Mutating a nanobody against a mycobacterial tryptophanase

The surface this nanobody covered was a mostly helical patch of a Mycobacteriaceae tryptophanase (possibly just one domain), mixing aromatic, aliphatic and charged side chains. All structures and outcomes here were computed, and none was tested experimentally.

Target sequence: MSATTEHQIAWELADALNQHLTVEDRAVVYMNLGSAHHSAAIRRLLHVALRAQVGLSASILDQLQVWCRVCRREDDFAPLLARLRQPTSSRGLPRPGGVSRGMP

Starting nanobody: EVQLVESGGGLVQAGESLRLSCAASGSISSILVMGWYRQPPGKQREGVAAIHSLGSTEYAESVKGRFAISKANAKNTVYLQMNSLRPEDTAVYYCKVYTLYGNYWGQGTQVTVSS

Predicted starting complex, target first:
């Protein structure tokens, strides 16, 4: 059941990124989850991961790729997923726990 | 900050019913979602059911049709009605709330279903 998988991915992603959510992120994410707008919640969460320079596990990224195919979201999410599969240092952003200069 | 108090757990036989309650207090106006998780013996904690502040509900596939989540807004209390209980439903059940400012857990209540 693709809706069950979408539910599970969205909630797992929200839990994984919880410490990185601002008040505004939380309002957007949880309001959309409760309204069954899982793709909007996932989009916000992926942008949080990029902004906060958080590496997502290969398992989560693979689940997101499957979800995109099942829910026909590939056009919307392929660029985001491609950026997230790059190591955080290769994205030109500092790694978690590292010190970096020259950020844009 | 939100404080959560669960009640209603206990020992029952397979096929029987229980109703769990979770009363929320503190900064309750910021609550967006209330729900239940459970941790079976020797296993990871898993989601069971959730209810949005506007009333929509979500369920784990393993409990769909047997469990019902509801809330009493005036009491800031969420309920989990558990029908047709099975031994595999044995777990510590945790209330969890998702708010604008953070997520909060209750301390858990034991549910034991004997065959």
């Amino acid at each position: 059941m693709s809706a069950t998988t979408e539910h599970q991915i969205a909630w797992e992603l929200a839990d994984a990124l919880n410490q990185h959510l601002t008040v505004e992120d939380r309002a957007v994410v949880y309001m959309n989850l409760g309204s069954a707008h899982h793709s909007a919640a996932i989009r916000r969460l992926l942008h949080v991961a990029l902004r906060a320079q958080v590496g997502l596990s290969a398992s989560i990224l693979d689940q997101l790729q499957v979800w995109c195919r099942v829910c026909r979201r590939e056009d919307d999410f392929a660029p985001l997923l491609a950026r997230l599969r790059q190591p955080t240092s290769s994205r030109g952003l500092p790694r978690p726990g590292g010190v970096s200069r020259g950020m844009p | 900050e939100v404080q959560l108090v669960e009640s209603g757990g206990g020992l029952v036989q397979a096929g029987e019913s229980l109703r769990l309650s979770c009363a929320a207090s503190g900064s309750i106006s910021s609550i967006l979602v209330m729900g239940w998780y459970r941790q079976p013996p020797g296993k990871q904690r898993e989601g069971v059911a959730a209810i949005h502040s506007l009333g929509s509900t979500e369920y784990a596939e393993s409990v769909k049709g047997r469990f019902a989540i509801s809330k009493a807004n005036a009491k800031n209390t969420v309920y989990l009605q558990m029908n047709s209980l099975r031994p595999e439903d044995t777990a510590v059940y945790y209330c969890k709330v998702y708010t604008l400012y953070g997520n909060y857990w209750g301390q858990g209540t034991q549910v034991t279903v004997s065959s």

Numbering runs sequentially along each chain, with no antibody scheme. Every mutation was in the binder, and each round was compared with the parent sequence, meaning the best design up to then.

Round one put leucine in place of CDR3's Asn103, which hydrogen-bonded to the target's Asn18 and Arg26. Here's what that did to the binder: it lowered predicted affinity. No reliable pose emerged, probably because leucine's side chain cannot hydrogen-bond.

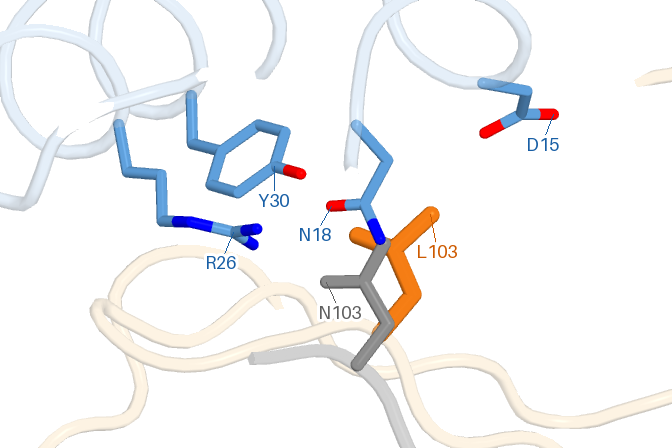
Asn103 (old side chain, gray) and leucine (new, orange) beside target Asn18 and Arg26 (blue). In every panel, a dashed line is a polar contact in that particular model; a bond that most other predictions lack is treated as absent in the text.

Round two put histidine in place of Gly102, a CDR3 residue that only grazed the target's Arg26. With this applied, binding was presumably maintained, and the parent stayed. His102 bonded to Arg26 through its backbone, so the ring apparently added little.

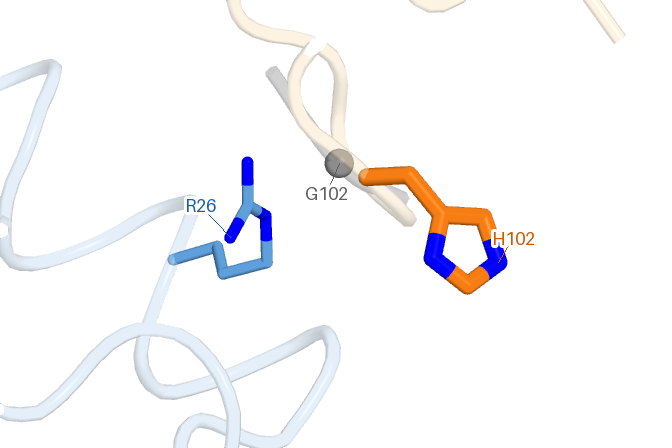
Histidine in place of Gly102, near target Arg26.

Round three combined alanine in place of Val33 (CDR1) with glycine in place of Glu58 (CDR2). Both old residues lay against the target's Trp11, and Glu58 also hydrogen-bonded to it and to His7. In the model, this variant engaged the target far less strongly than the parent. Its placement was uncertain, and either truncation could have removed support around Trp11.

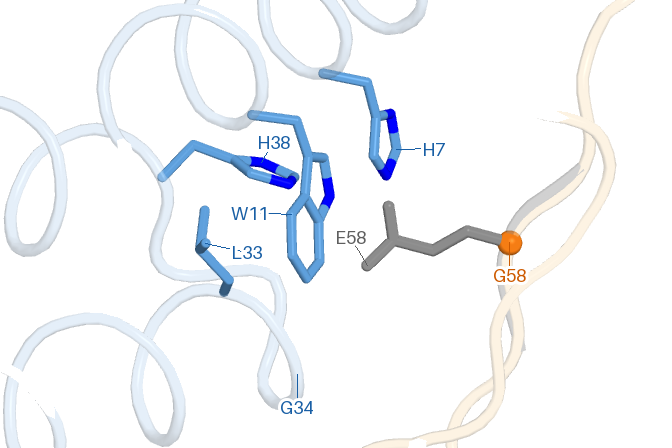
Glycine in place of Glu58, with target His7 and Trp11.

Round four paired methionine in place of Ser56 (CDR2), which bonded to the target's Gly34 backbone, with valine in place of Thr99 (CDR3), whose backbone bonded to Arg26. When binding was computed, it came out far weaker. There was no trustworthy pose. Both mutations removed a hydroxyl, but their effects could not be separated.

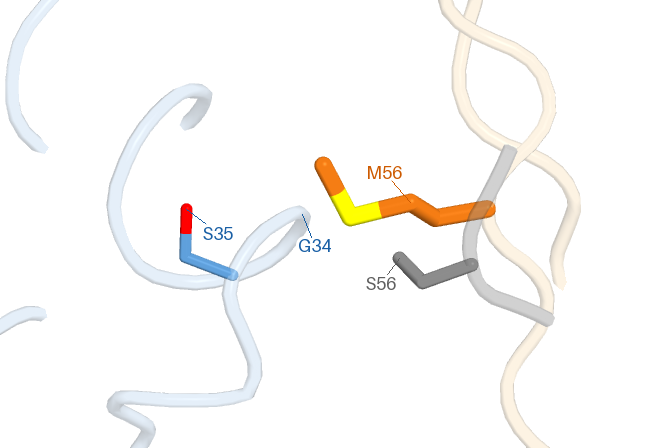
Methionine in place of Ser56, near target Gly34 and Ser35.

Round five tried tyrosine in place of Leu100, which rested on the target's Val23 and Ala27 from CDR3. Here's what it did: predicted affinity fell sharply. The model found no convincing pose, perhaps because the ring was too bulky for that small hydrophobic patch.

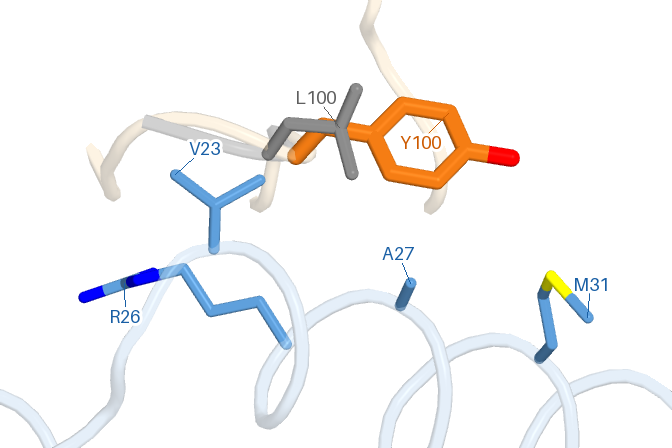
Tyrosine in place of Leu100, by target Val23 and Ala27.

Round six put arginine in place of both Lys96 and Tyr98 in CDR3. The lysine formed a salt bridge with the target's Asp15, and the tyrosine leaned on Trp11 and Tyr30. With both applied, binding was presumably greatly reduced. No dependable pose remained, and two long cations may have crowded the site.

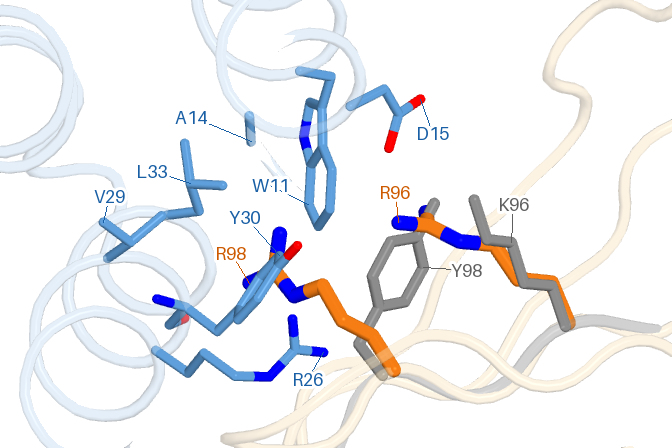
Arginines in place of Lys96 and Tyr98, with target Trp11, Asp15 and Tyr30.

Round seven put glycine in place of Leu100, the partner of target Val23 and Ala27. This variant was predicted to engage the target far less strongly than the parent. It could not be placed with confidence, likely because glycine left the patch uncovered and loosened the loop.

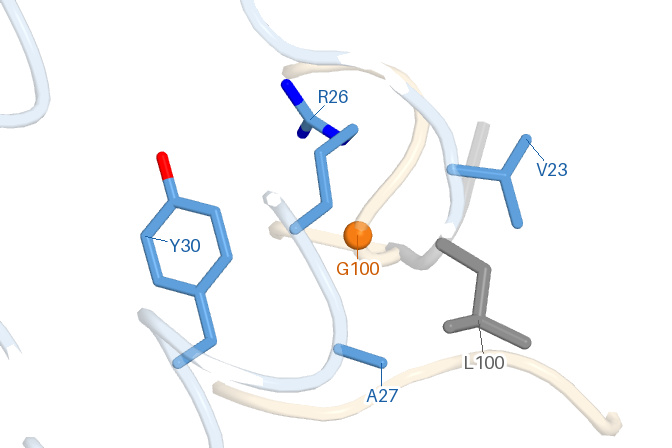
Glycine in place of Leu100, opposite target Val23 and Ala27.

Round eight tried asparagine in place of Tyr98, which sat against the target's Trp11 and Tyr30. Assessed for binding, the variant was predicted to hold on more strongly, and it became the parent sequence. Asn98 still packed against Tyr30 and now hydrogen-bonded to it, suggesting that a compact polar group fitted better than another ring.

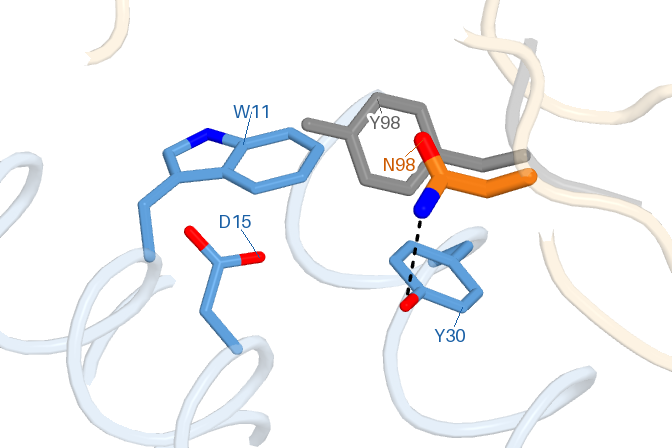
Asparagine in place of Tyr98, beside target Trp11 and Tyr30.

Round nine combined histidine in place of Glu58, which bonded to the target's His7 and Trp11, with aspartate in place of Thr99, whose backbone bonded to Arg26. Here's what the pair did: it cut predicted affinity steeply. With no credible pose, neither mutation could be singled out.

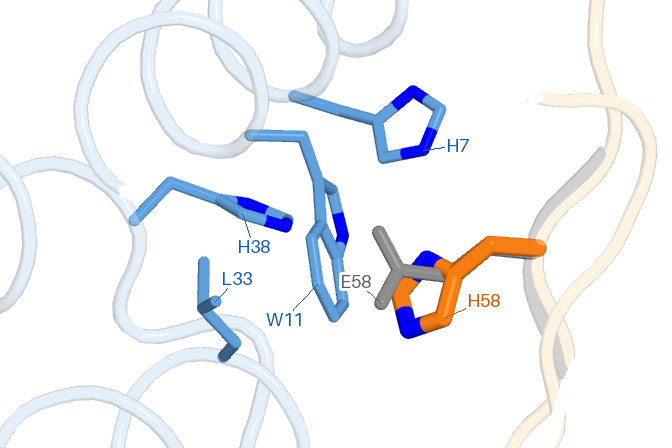
Histidine in place of Glu58, near target His7, Trp11 and His38.

Round ten put isoleucine in place of Leu100, on the target's Val23 and Ala27, and lysine in place of Gly102, barely reaching Arg26. With these applied, binding was presumably reduced. Both new residues made backbone bonds to Arg26, and binder Glu58 gained a bond to target His38, but Ile100 lost Ala27. Poorer packing may have been responsible, or the added charge near Arg26.

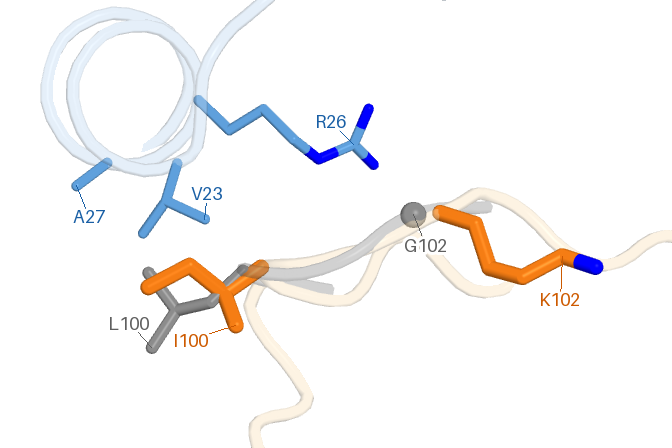
Isoleucine in place of Leu100 and lysine in place of Gly102, with target Val23, Arg26 and Ala27.

Round eleven changed CDR2, with valine in place of Ala50, which had no consistent contact, and arginine in place of Ser56, which bonded to the target's Gly34 backbone. The modelled variant engaged the target more strongly than the parent, and both mutations were carried forward. Val50 reached Trp11, while Arg56 bonded to the Leu33 and Gly34 backbones and lay against Ala36. Binder Glu58 also picked up target His38. Arginine suits the free carbonyls at a helix end, though either mutation could have supplied the gain.

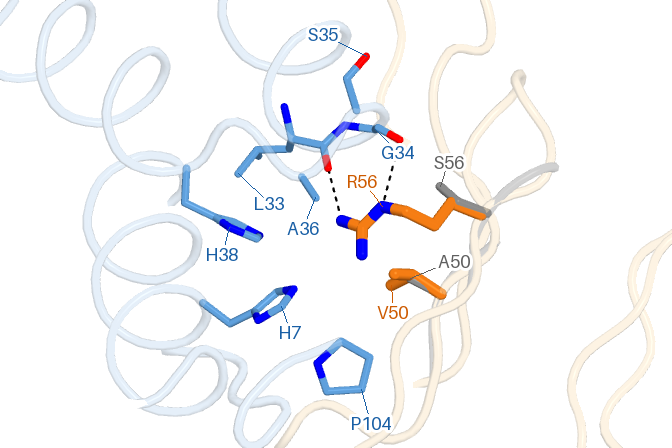
Valine in place of Ala50 and arginine in place of Ser56, with target Leu33, Gly34 and Ala36.

Round twelve paired glycine in place of Glu58, then bonded to the target's His7, Trp11 and His38, with alanine in place of Gly102, whose backbone now bonded to Arg26. Computed binding for this variant was far weaker. The binder shifted, Gly58 hardly reached His7, and its Arg56 and Asn98 lost hold of target Leu33 and Trp11, respectively. Ala102 kept its backbone bond, making the missing glutamate the likelier cause.

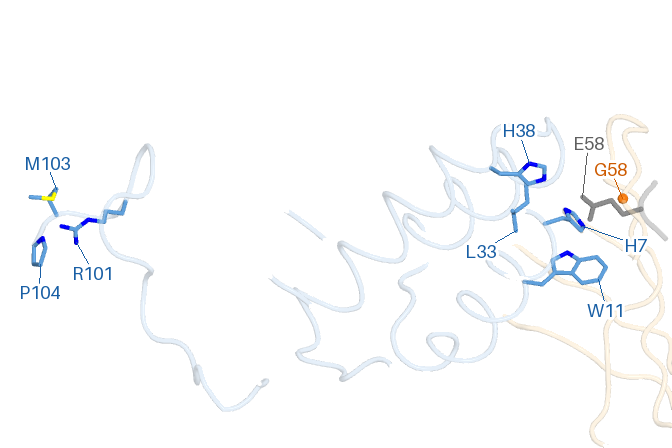
Glycine in place of Glu58, facing target His7, Trp11 and His38.

Round thirteen tried tyrosine in place of CDR2's His52, which touched the target's Leu33 and Gly34 and bonded to the Gly34 backbone. Here's what it did: it raised predicted affinity, giving a new parent. Tyr52 still covered both residues and added packing and a hydrogen bond with Trp11. That longer reach apparently outweighed binder Glu58 losing its bonds to target His7 and Trp11.

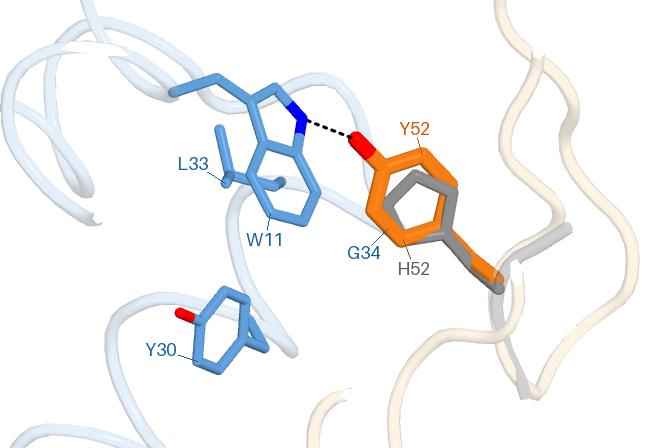
Tyrosine in place of His52, among target Trp11, Leu33 and Gly34.

Round fourteen put leucine in place of Tyr59, a CDR2 residue that just brushed the target's His7. With this applied, binding was presumably maintained, and the parent was kept. Leu59 was equally peripheral, which probably explained the tolerance.

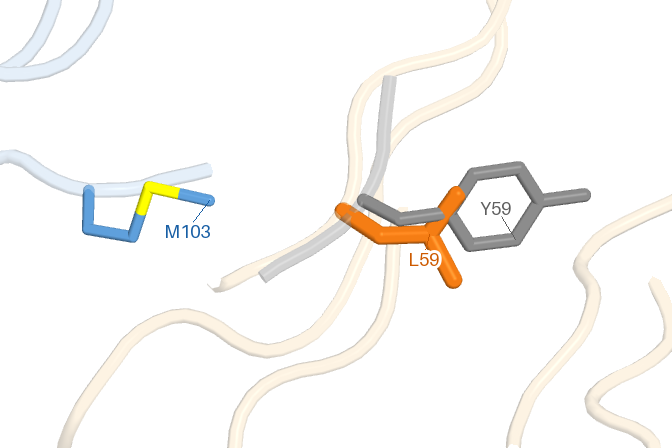
Leucine in place of Tyr59, with target Met103.

Round fifteen put threonine in place of Tyr52, which spanned the target's Trp11, Leu33 and Gly34. The variant was predicted to engage the target far less strongly than the parent. No settled pose appeared, and threonine was probably too short to fill the space a ring had occupied.

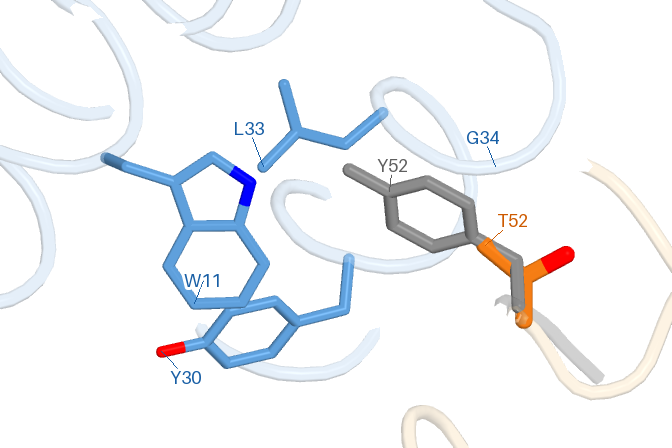
Threonine in place of Tyr52, near target Trp11, Leu33 and Gly34.

Round sixteen tried serine in place of Asn103, the partner of target Asn18 and Arg26. Its computed binding was about as strong as that of the parent, which was retained. Ser103 kept only the Asn18 bond, and binder residues 99, 100 and 102 lost their backbone bonds to Arg26. New bonds from binder Tyr37 to target Asp15, and from the binder's Tyr59 backbone to target His7, may have compensated.

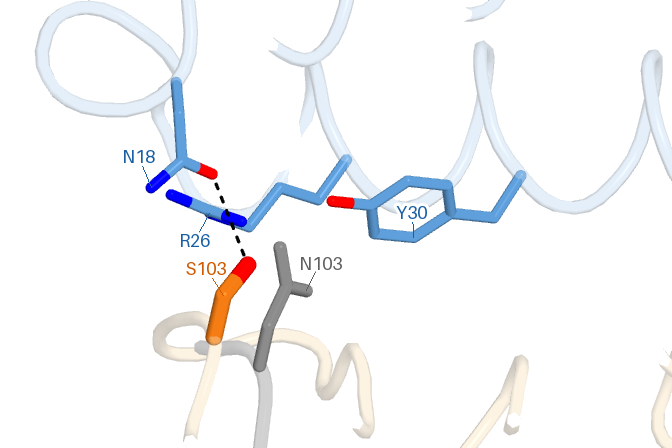
Serine in place of Asn103, beside target Asn18 and Arg26.

The best design overall came from round thirteen and carried Val50, Tyr52, Arg56 and Asn98. It had a confidently modelled interface and was predicted to bind far better than the start.

Final sequence: EVQLVESGGGLVQAGESLRLSCAASGSISSILVMGWYRQPPGKQREGVAVIYSLGRTEYAESVKGRFAISKANAKNTVYLQMNSLRPEDTAVYYCKVNTLYGNYWGQGTQVTVSS

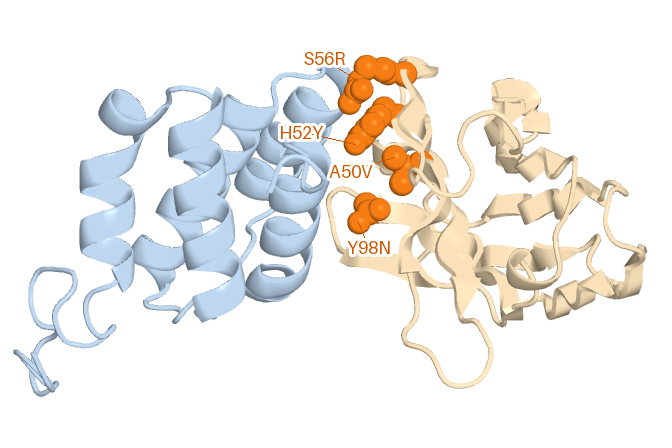
The final complex, with the target pale blue, the binder pale orange and the mutated side chains as orange spheres.

The predictions favored a binder that surrounded the target's Trp11 and Tyr30, using Leu32 and Val33 for packing, tyrosine at 52 and a small polar asparagine at 98. They favored leucine at 100 over target Val23 and Ala27, and a hydrogen-bonding side chain at 103 facing Asn18. Less certainly, since these changed only in pairs, they favored valine at 50, arginine at 56 by the helix end, glutamate at 58 near the target's histidines, lysine at 96 opposite Asp15, and threonine at 99, whose backbone helped hold Arg26. Binder positions 59 and 102 each tolerated a substitution. The changes to avoid were shortening 52, making 100 much larger or smaller, putting leucine at 103 and, probably, removing the glutamate at 58.